Q: The target is ThiS, a thiamine biosynthesis protein from Pseudomonadota, and the binder is a nanobody.

Target sequence: MKTSIVLFGALREADASGAVELDVPAGSTMAELRELLVAHLAAQAPQVSAGLVRRCAFATDEEILHNHRKVPAGVALAVLPPVSGG

Starting nanobody: EVQLVESGGGVVQPGGSLRLSCAASGFTFSKYDMHWVRQAPGKGPEWVSSILVAMNIRLYADSVKGRFTISRDNSKNTLYLQMNSLRPEDTALYYCARTPAGAGFPGPGGRDFDYSSQGTLVTVSS

Predicted complex (target, then binder):
């Protein structure tokens, strides 16, 4: 299925459109989506570190999607880098 | 000059409700993501809730989800936090903060805010 991911913060430089679209196998978890995004950005925007992507939160407009959650169908997701914490 | 000024703090019994307001001035309020953060005595800052401009996202820490509601009124340049079913562990100094729209997500312990207010004390005690 096609999944749209809106890029926040430093991730916005990875794609001029401000979002990426990934083909995600049905039934994938959010952990699996994260690694698909890491792989996609490694090819397209190598200046974006895999470590940054692995520290990001994924969310819909209503909730954070933790790693074991299934990737929801038919909704855009946000990938939210951490604002620096101490 | 950028200002964020909170109000609505006070003393309330467990199970009670309070509504916090954060009045903004000196900047284009609608262009900023807004956040509530709290700091309990002897602890570091704890992110509570965020309202993000892009995708109209509203997020909450697990500890407050279902009890607190973040909202904003751009015509009044005001951010709100409705706090219901308050517990003694919600006792803290609550402050609001801003980040440029789309900058990211503060998460637990977030500190990279563009500007933060001074805070209003909420005490939940029997």
């Amino acid at each position: 299925m096609k999944t749209s991911i809106v890029l926040f913060g430093a991730l916005r430089e990875a794609d001029a459109s401000g979002a990426v679209e990934l083909d995600v196998p049905a039934g994938s978890t959010m952990a699996e989506l994260r690694e698909l995004l890491v792989a996609h950005l490694a090819a397209q925007a190598p200046q974006v570190s895999a470590g940054l992507v692995r520290r990001c939160a994924f969310a819909t407009d209503e909730e954070i999607l933790h790693n074991h959650r299934k990737v929801p169908a038919g909704v855009a997701l946000a990938v939210l880098p951490p604002v620096s914490g101490g | 000059e950028v200002q964020l000024v909170e109000s609505g703090g006070g003393v309330v019994q467990p199970g009670g409700s309070l509504r916090l307001s954060c009045a903004a001035s000196g900047f284009t309020f609608s262009k900023y993501d807004m956040h509530w953060v709290r700091q309990a005595p002897g602890k570091g800052p704890e992110w509570v809730s965020s309202i993000l401009v892009a995708m109209n996202i509203r997020l909450y820490a697990d500890s407050v989800k279902g009890r607190f509601t973040i909202s904003r009124d751009n015509s009044k340049n005001t951010l709100y936090l409705q706090m219901n079913s308050l517990r003694p562990e919600d006792t803290a100094l609550y402050y609001c903060a801003r980040t440029p729209a789309g900058a990211g997500f503060p998460g637990p312990g977030g500190r990279d805010f563009d500007y933060s207010s001074q805070g209003t004390l909420v005490t939940v005690s029997s």

Where do they meet?

A: The site includes the target's strand residues Val6, Ala57, Ala78 and Leu80, loops around Phe8 and from Asp61 to Ile64, and the tail from Pro81 onward. The nanobody reaches it mainly through its second and third binding loops, CDR2 and CDR3. Numbering is sequential along each chain and follows no antibody scheme. All structures and outcomes here are computed predictions, plausible but unverified by measurement.

Q: What does M55I do to the starting design?

A: It gives a large predicted loss. In CDR2, Met55 lies against the target's Val6, Ala76, Leu77 and Ala78, but with isoleucine the binder has no reliable placement. Both residues are hydrophobic, so shape probably matters: isoleucine is shorter and branches next to the backbone, whereas methionine can bend to fit. The starting design remains the current lead.

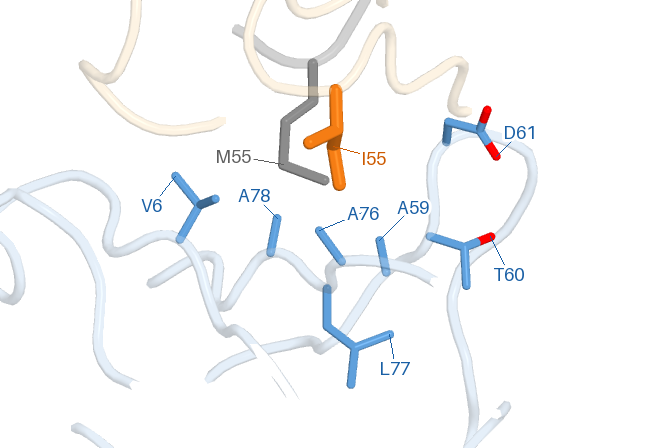
M55I, with the old side chain gray, the new one orange, and target residues including Val6, Ala76 and Ala78 blue. Each close-up shows one of several predicted models, with close polar atoms joined by dashes; only those that persist from model to model count as bonds in the text.

Q: How about F105H, in CDR3?

A: Computed binding goes up, and this design becomes the current lead. Like phenylalanine, His105 rests on the target's Ala57, Ile64 and Leu80 and forms backbone-to-backbone hydrogen bonds with Pro81 and Val83. The ring is smaller and more polar, but the unchanged contacts do not explain the gain.

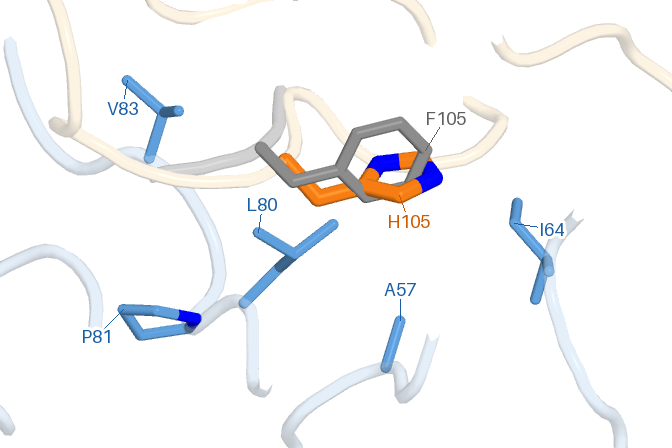
F105H beside target residues Ala57, Ile64, Leu80, Pro81 and Val83.

Q: With His105 in place, what does P106L do?

A: Predicted binding is about the same. The binder's Pro106 only grazes the target's Val83. Leucine makes no lasting contact, although neighboring His105 now leans on the target's Pro81. The longer side chain seems to find nothing useful, and the current lead keeps proline.

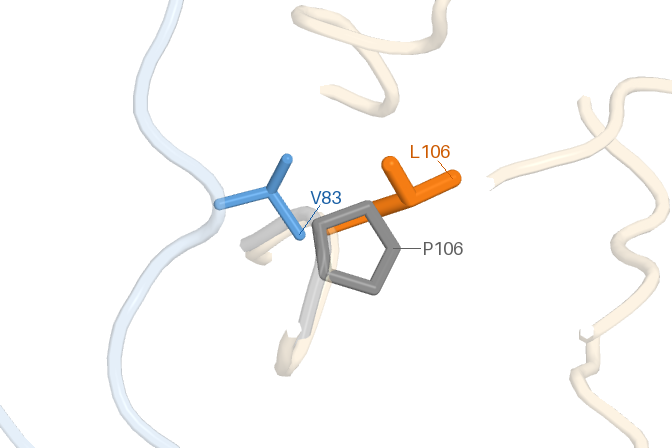
P106L near the target's Val83.

Q: And T99D, at the base of CDR3?

A: The calculation strongly disfavors it. Thr99 lightly touches the target's Val83, and the aspartate design yields no convincing complex. A negative charge may be costly beside that nonpolar side chain, or losing threonine may disturb the loop's base.

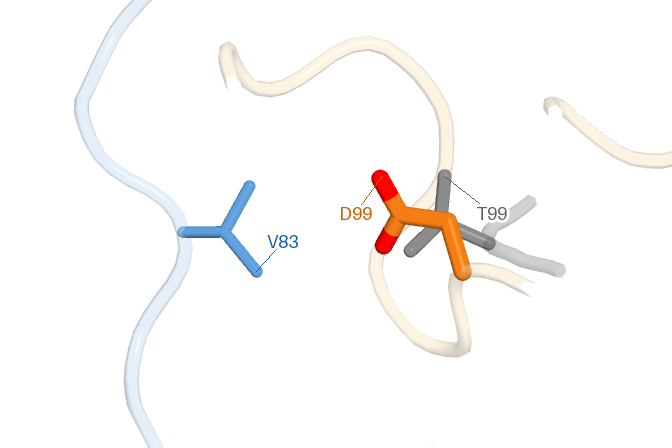
T99D with the target's Val83.

Q: What happens with M55R?

A: It is predicted to impair binding. In the current lead, Met55 contacts the target's Val6, Ala76 and Ala78. Arginine instead lies against the target's Asp61 and forms a salt bridge with it, while the binder's Asp62 gains a hydrogen bond to the target's His66. These polar contacts apparently fail to repay the lost hydrophobic packing.

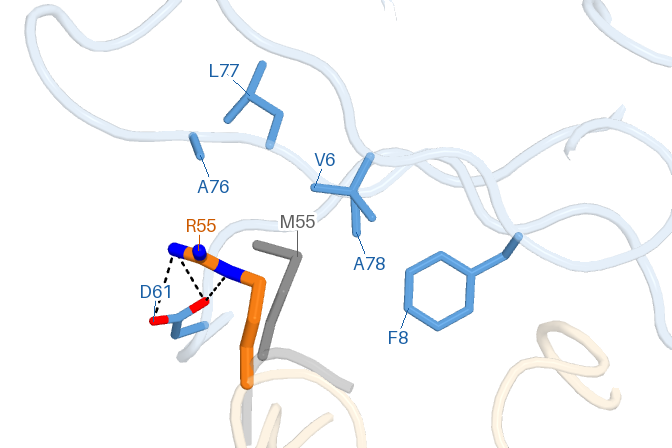
M55R among target residues including Val6, Asp61, Ala76 and Ala78.

Q: How does G104A fare?

A: Computed binding drops sharply. In CDR3, Gly104 skims the target's Leu80, Pro81 and Val83, and adding just a methyl group leaves the model without a dependable binding arrangement. There may be no room for a side chain, or the loop may need backbone angles that only glycine adopts easily.

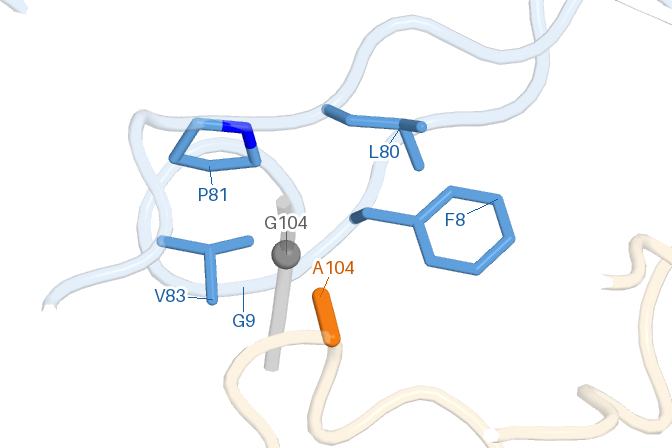
G104A near target residues including Leu80, Pro81 and Val83.

Q: What about M55W?

A: The predicted loss is large. Methionine's fit against the target's Val6, Ala76 and Ala78 gives way to an uncertain complex. Tryptophan's broad, rigid rings may not suit this patch. Taken with isoleucine and arginine, this suggests a preference for a slender, flexible, uncharged side chain.

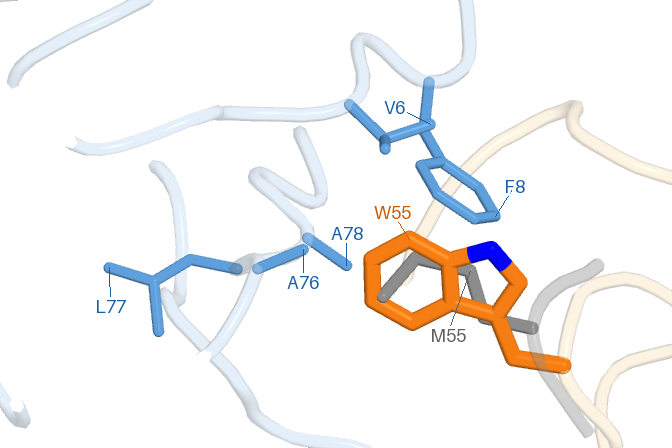
M55W with target residues Val6, Phe8, Ala76, Leu77 and Ala78.

Q: What is the outcome for A103Y?

A: It is heavily disfavored by the calculation. The binder's Ala103 makes glancing contact with the target's Gly9 and Arg12 as well as Pro81 and Val83 in the tail. With tyrosine, the nanobody cannot be placed with confidence. A bulky ring probably crowds the space between those two parts of the target.

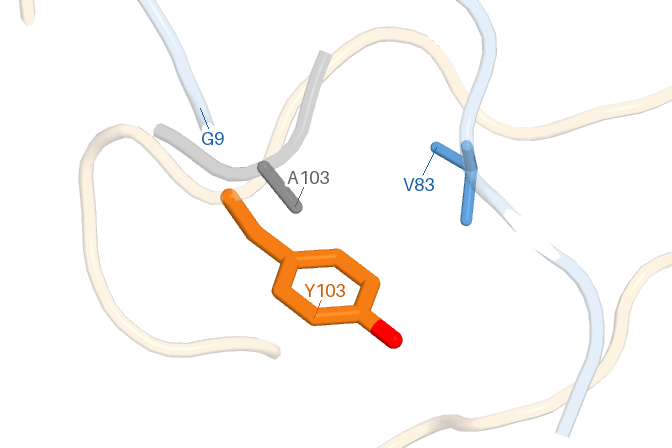
A103Y beside the target's Gly9 and Val83.

Q: One position along, what does G104L do?

A: It is predicted to impair binding severely. Where glycine brushes the target's Leu80, Pro81 and Val83, leucine gives no trustworthy complex. Those nonpolar neighbors might seem to invite a hydrophobic side chain, but the losses with both alanine and leucine point to a tight space or a backbone shape that needs glycine. The current lead still carries only F105H.

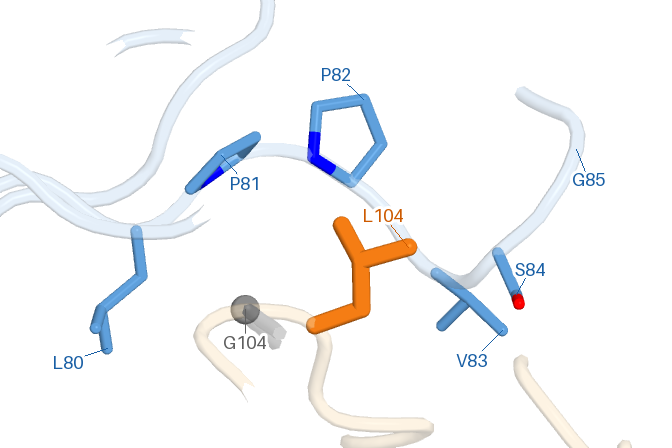
G104L alongside the target's stretch from Leu80 to Gly85.

Q: Back in CDR2, what does A54K do?

A: It brings a predicted gain and joins His105 in the current lead. Ala54 contacts only the target's Phe8. Lysine keeps that contact, reaches the target's Val6 and hydrogen-bonds to the backbone of its Leu7, while the binder's Met55 also settles against Phe8. Lysine's long hydrocarbon stem can cover nonpolar surface beyond alanine's reach, which may account for the benefit.

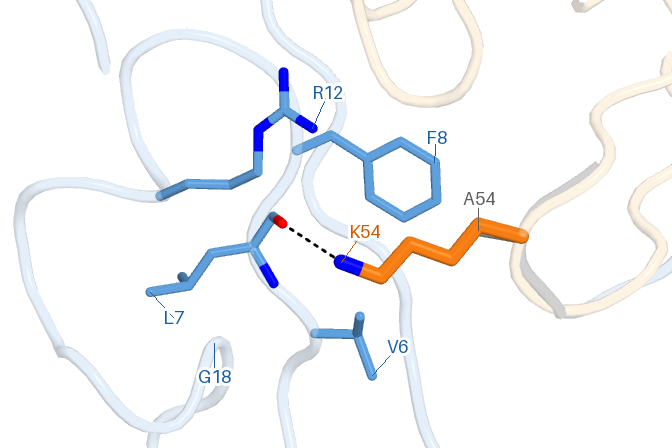
A54K with target residues including Val6, Leu7 and Phe8.

Q: What if that lysine becomes methionine, K54M?

A: Computed binding hardly moves, so Lys54 stays. Methionine covers the target's Val6 and Phe8 as lysine does, but lacks the hydrogen bond to the Leu7 backbone. Since that bond can go at little cost, the likely advantage of both residues over alanine is their length and the packing it allows, more than any charge at the tip.

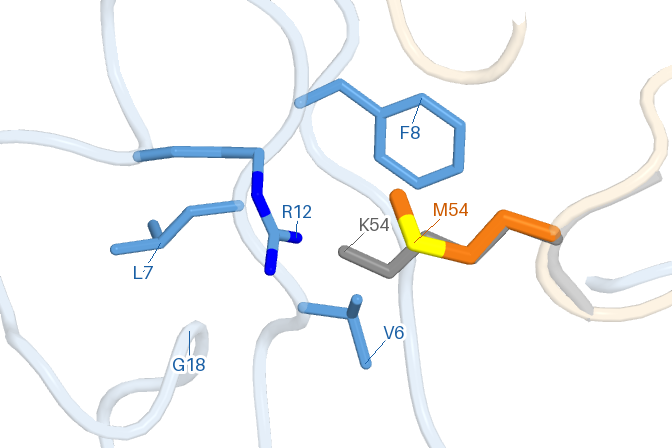
K54M beside target residues including Val6, Leu7 and Phe8.

Q: How do K54A, P100S and A103D behave together?

A: The combination produces a large predicted loss and is not carried forward. In the current lead, Lys54 engages the target's Val6, Leu7 and Phe8, Pro100 has no consistent contact, and Ala103 grazes the target's Gly9, Pro81 and Val83. After the three mutations, the binder's position is uncertain. Returning to Ala54 undoes an earlier gain, serine may loosen CDR3, and aspartate may force a charge into cramped, mostly nonpolar surroundings. This design cannot tell those effects apart.

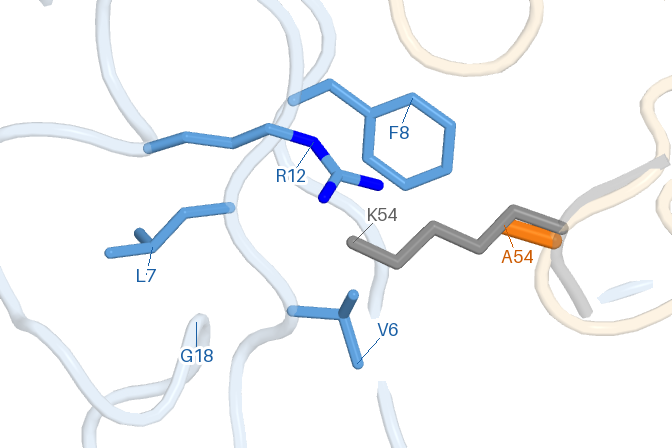
K54A, one of the three mutations, with target residues including Val6, Leu7 and Phe8.

Q: And D112G, toward the end of CDR3?

A: It is favored by the calculation, and the current lead now carries Lys54, His105 and Gly112. Asp112 rests against the target's Ser84, whereas glycine only brushes Val83 and Ser84. Such light contact does not by itself explain the gain. Removing a charge that prefers to stay in water may help near the target's tail, or glycine may let the loop settle more comfortably.

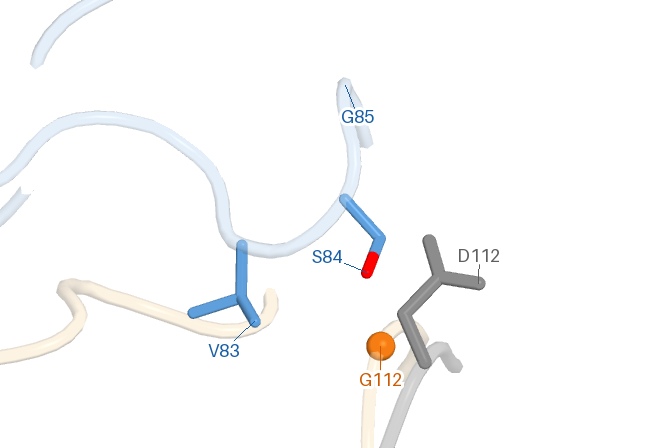
D112G near the target's Val83, Ser84 and Gly85.

Q: What comes of R58P?

A: Computed binding goes down steeply. The binder's Arg58 forms a backbone-to-backbone hydrogen bond with the target's Asp61. Proline loses it and makes only faint contact with the target's Asp61 and Glu62. Other contacts go too: the binder's Trp47 leaves the target's Ile64, its Lys54 loses the bond to the target's Leu7, and its Leu59 leaves the target's Ala59. Proline has no backbone amide hydrogen to donate and restricts the chain's shape, so it probably disrupts a pairing that aligns much of the interface.

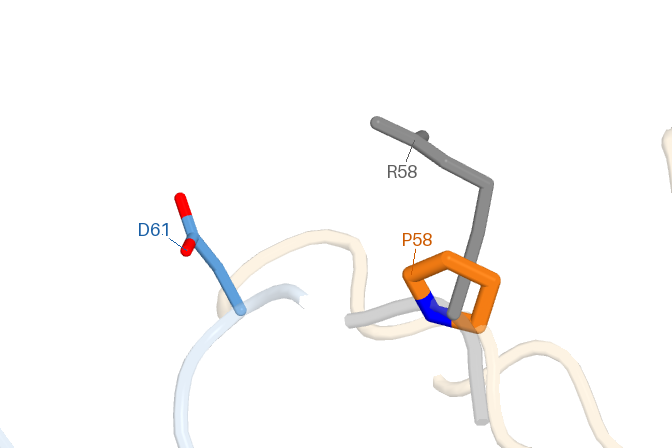
R58P with the target's Asp61.

Q: How do A103G, H105L and G107E behave together?

A: They are predicted to improve binding, and all three enter the current lead. Gly103 keeps alanine's light contacts with the target's Gly9, Pro81 and Val83 and adds one with Phe8. Leu105, like histidine, lies on the target's Ile64 and Leu80 and holds the backbone hydrogen bonds to Pro81 and Val83. Glu107 reaches the target's Pro82, where glycine has no lasting contact. Elsewhere, the binder's Ile57 gains contact with the target's Phe8, and its Pro106 with the target's Val83. Glycine may ease a close fit, and leucine suits nonpolar neighbors, but no single mutation can take the credit.

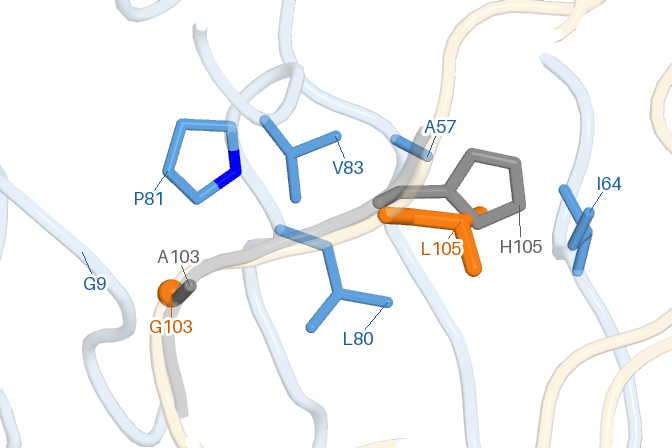
H105L and A103G among target residues including Gly9, Ile64, Leu80, Pro81 and Val83.

Q: What does E107S do?

A: Predicted binding is essentially unchanged, and the current lead keeps Glu107. The shorter serine gives up glutamate's contact with the target's Pro82 and finds no steady replacement. That suggests neither this contact nor the negative charge contributes much to the preceding gain.

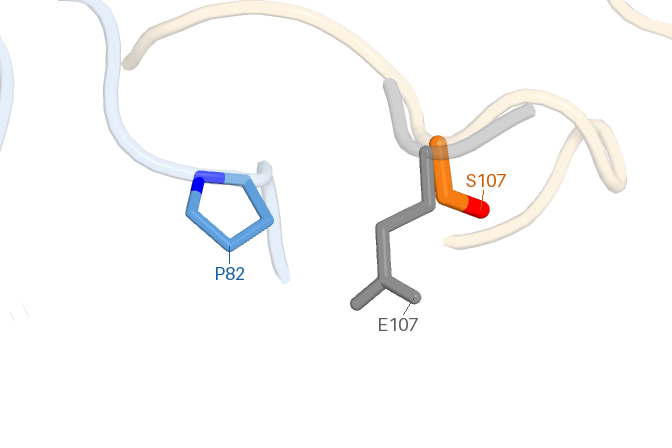
E107S near the target's Pro82.

Q: Which design is best overall?

A: The one carrying A54K, A103G, F105L, G107E and D112G relative to the start. Its predicted binding is far better than that of the starting nanobody, and its interface is modelled with confidence.

Final nanobody: EVQLVESGGGVVQPGGSLRLSCAASGFTFSKYDMHWVRQAPGKGPEWVSSILVKMNIRLYADSVKGRFTISRDNSKNTLYLQMNSLRPEDTALYYCARTPAGGGLPEPGGRGFDYSSQGTLVTVSS

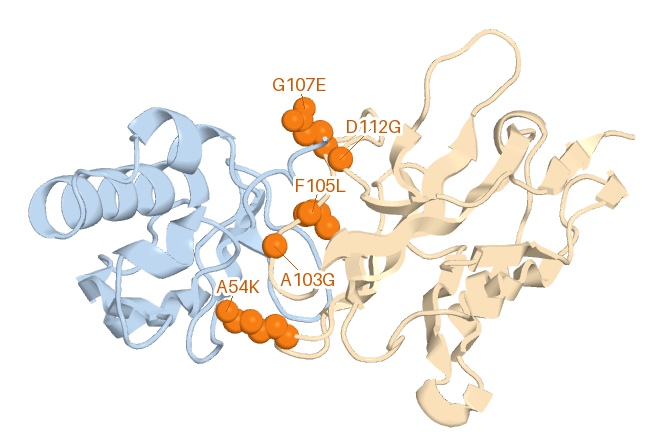
The whole final complex, with the target pale blue, the binder pale orange, and side chains that differ from the start as orange spheres.

Q: What, then, does this target want from a binder?

A: The predictions favor hydrophobic packing arranged around backbone hydrogen bonds. Those bonds join binder position 58 to the target's Asp61, position 102 to its Gly9, and position 105 to its Pro81 and Val83. The side chain at 105 covers the target's Ile64 and Leu80: histidine is favored over phenylalanine, and leucine serves in the best design.

In CDR2, the calculation prefers a long side chain at 54, lysine or methionine, over the target's Val6 and Phe8, and a flexible methionine at 55 that also reaches Ala76 and Ala78. The binder's Trp47, Leu52, Ile57 and Leu59 add packing, and its Lys65 forms a salt bridge with the target's Glu63, though no mutation tests them.

Beside the target's tail, small residues are favored: glycine at binder positions 104 and 112, and glycine or alanine at 103. Positions 106 and 107 appear more tolerant. The predictions argue against proline at 58, aspartate at 99, bulk at 103, alanine or leucine at 104, and branched, bulky or charged replacements for Met55.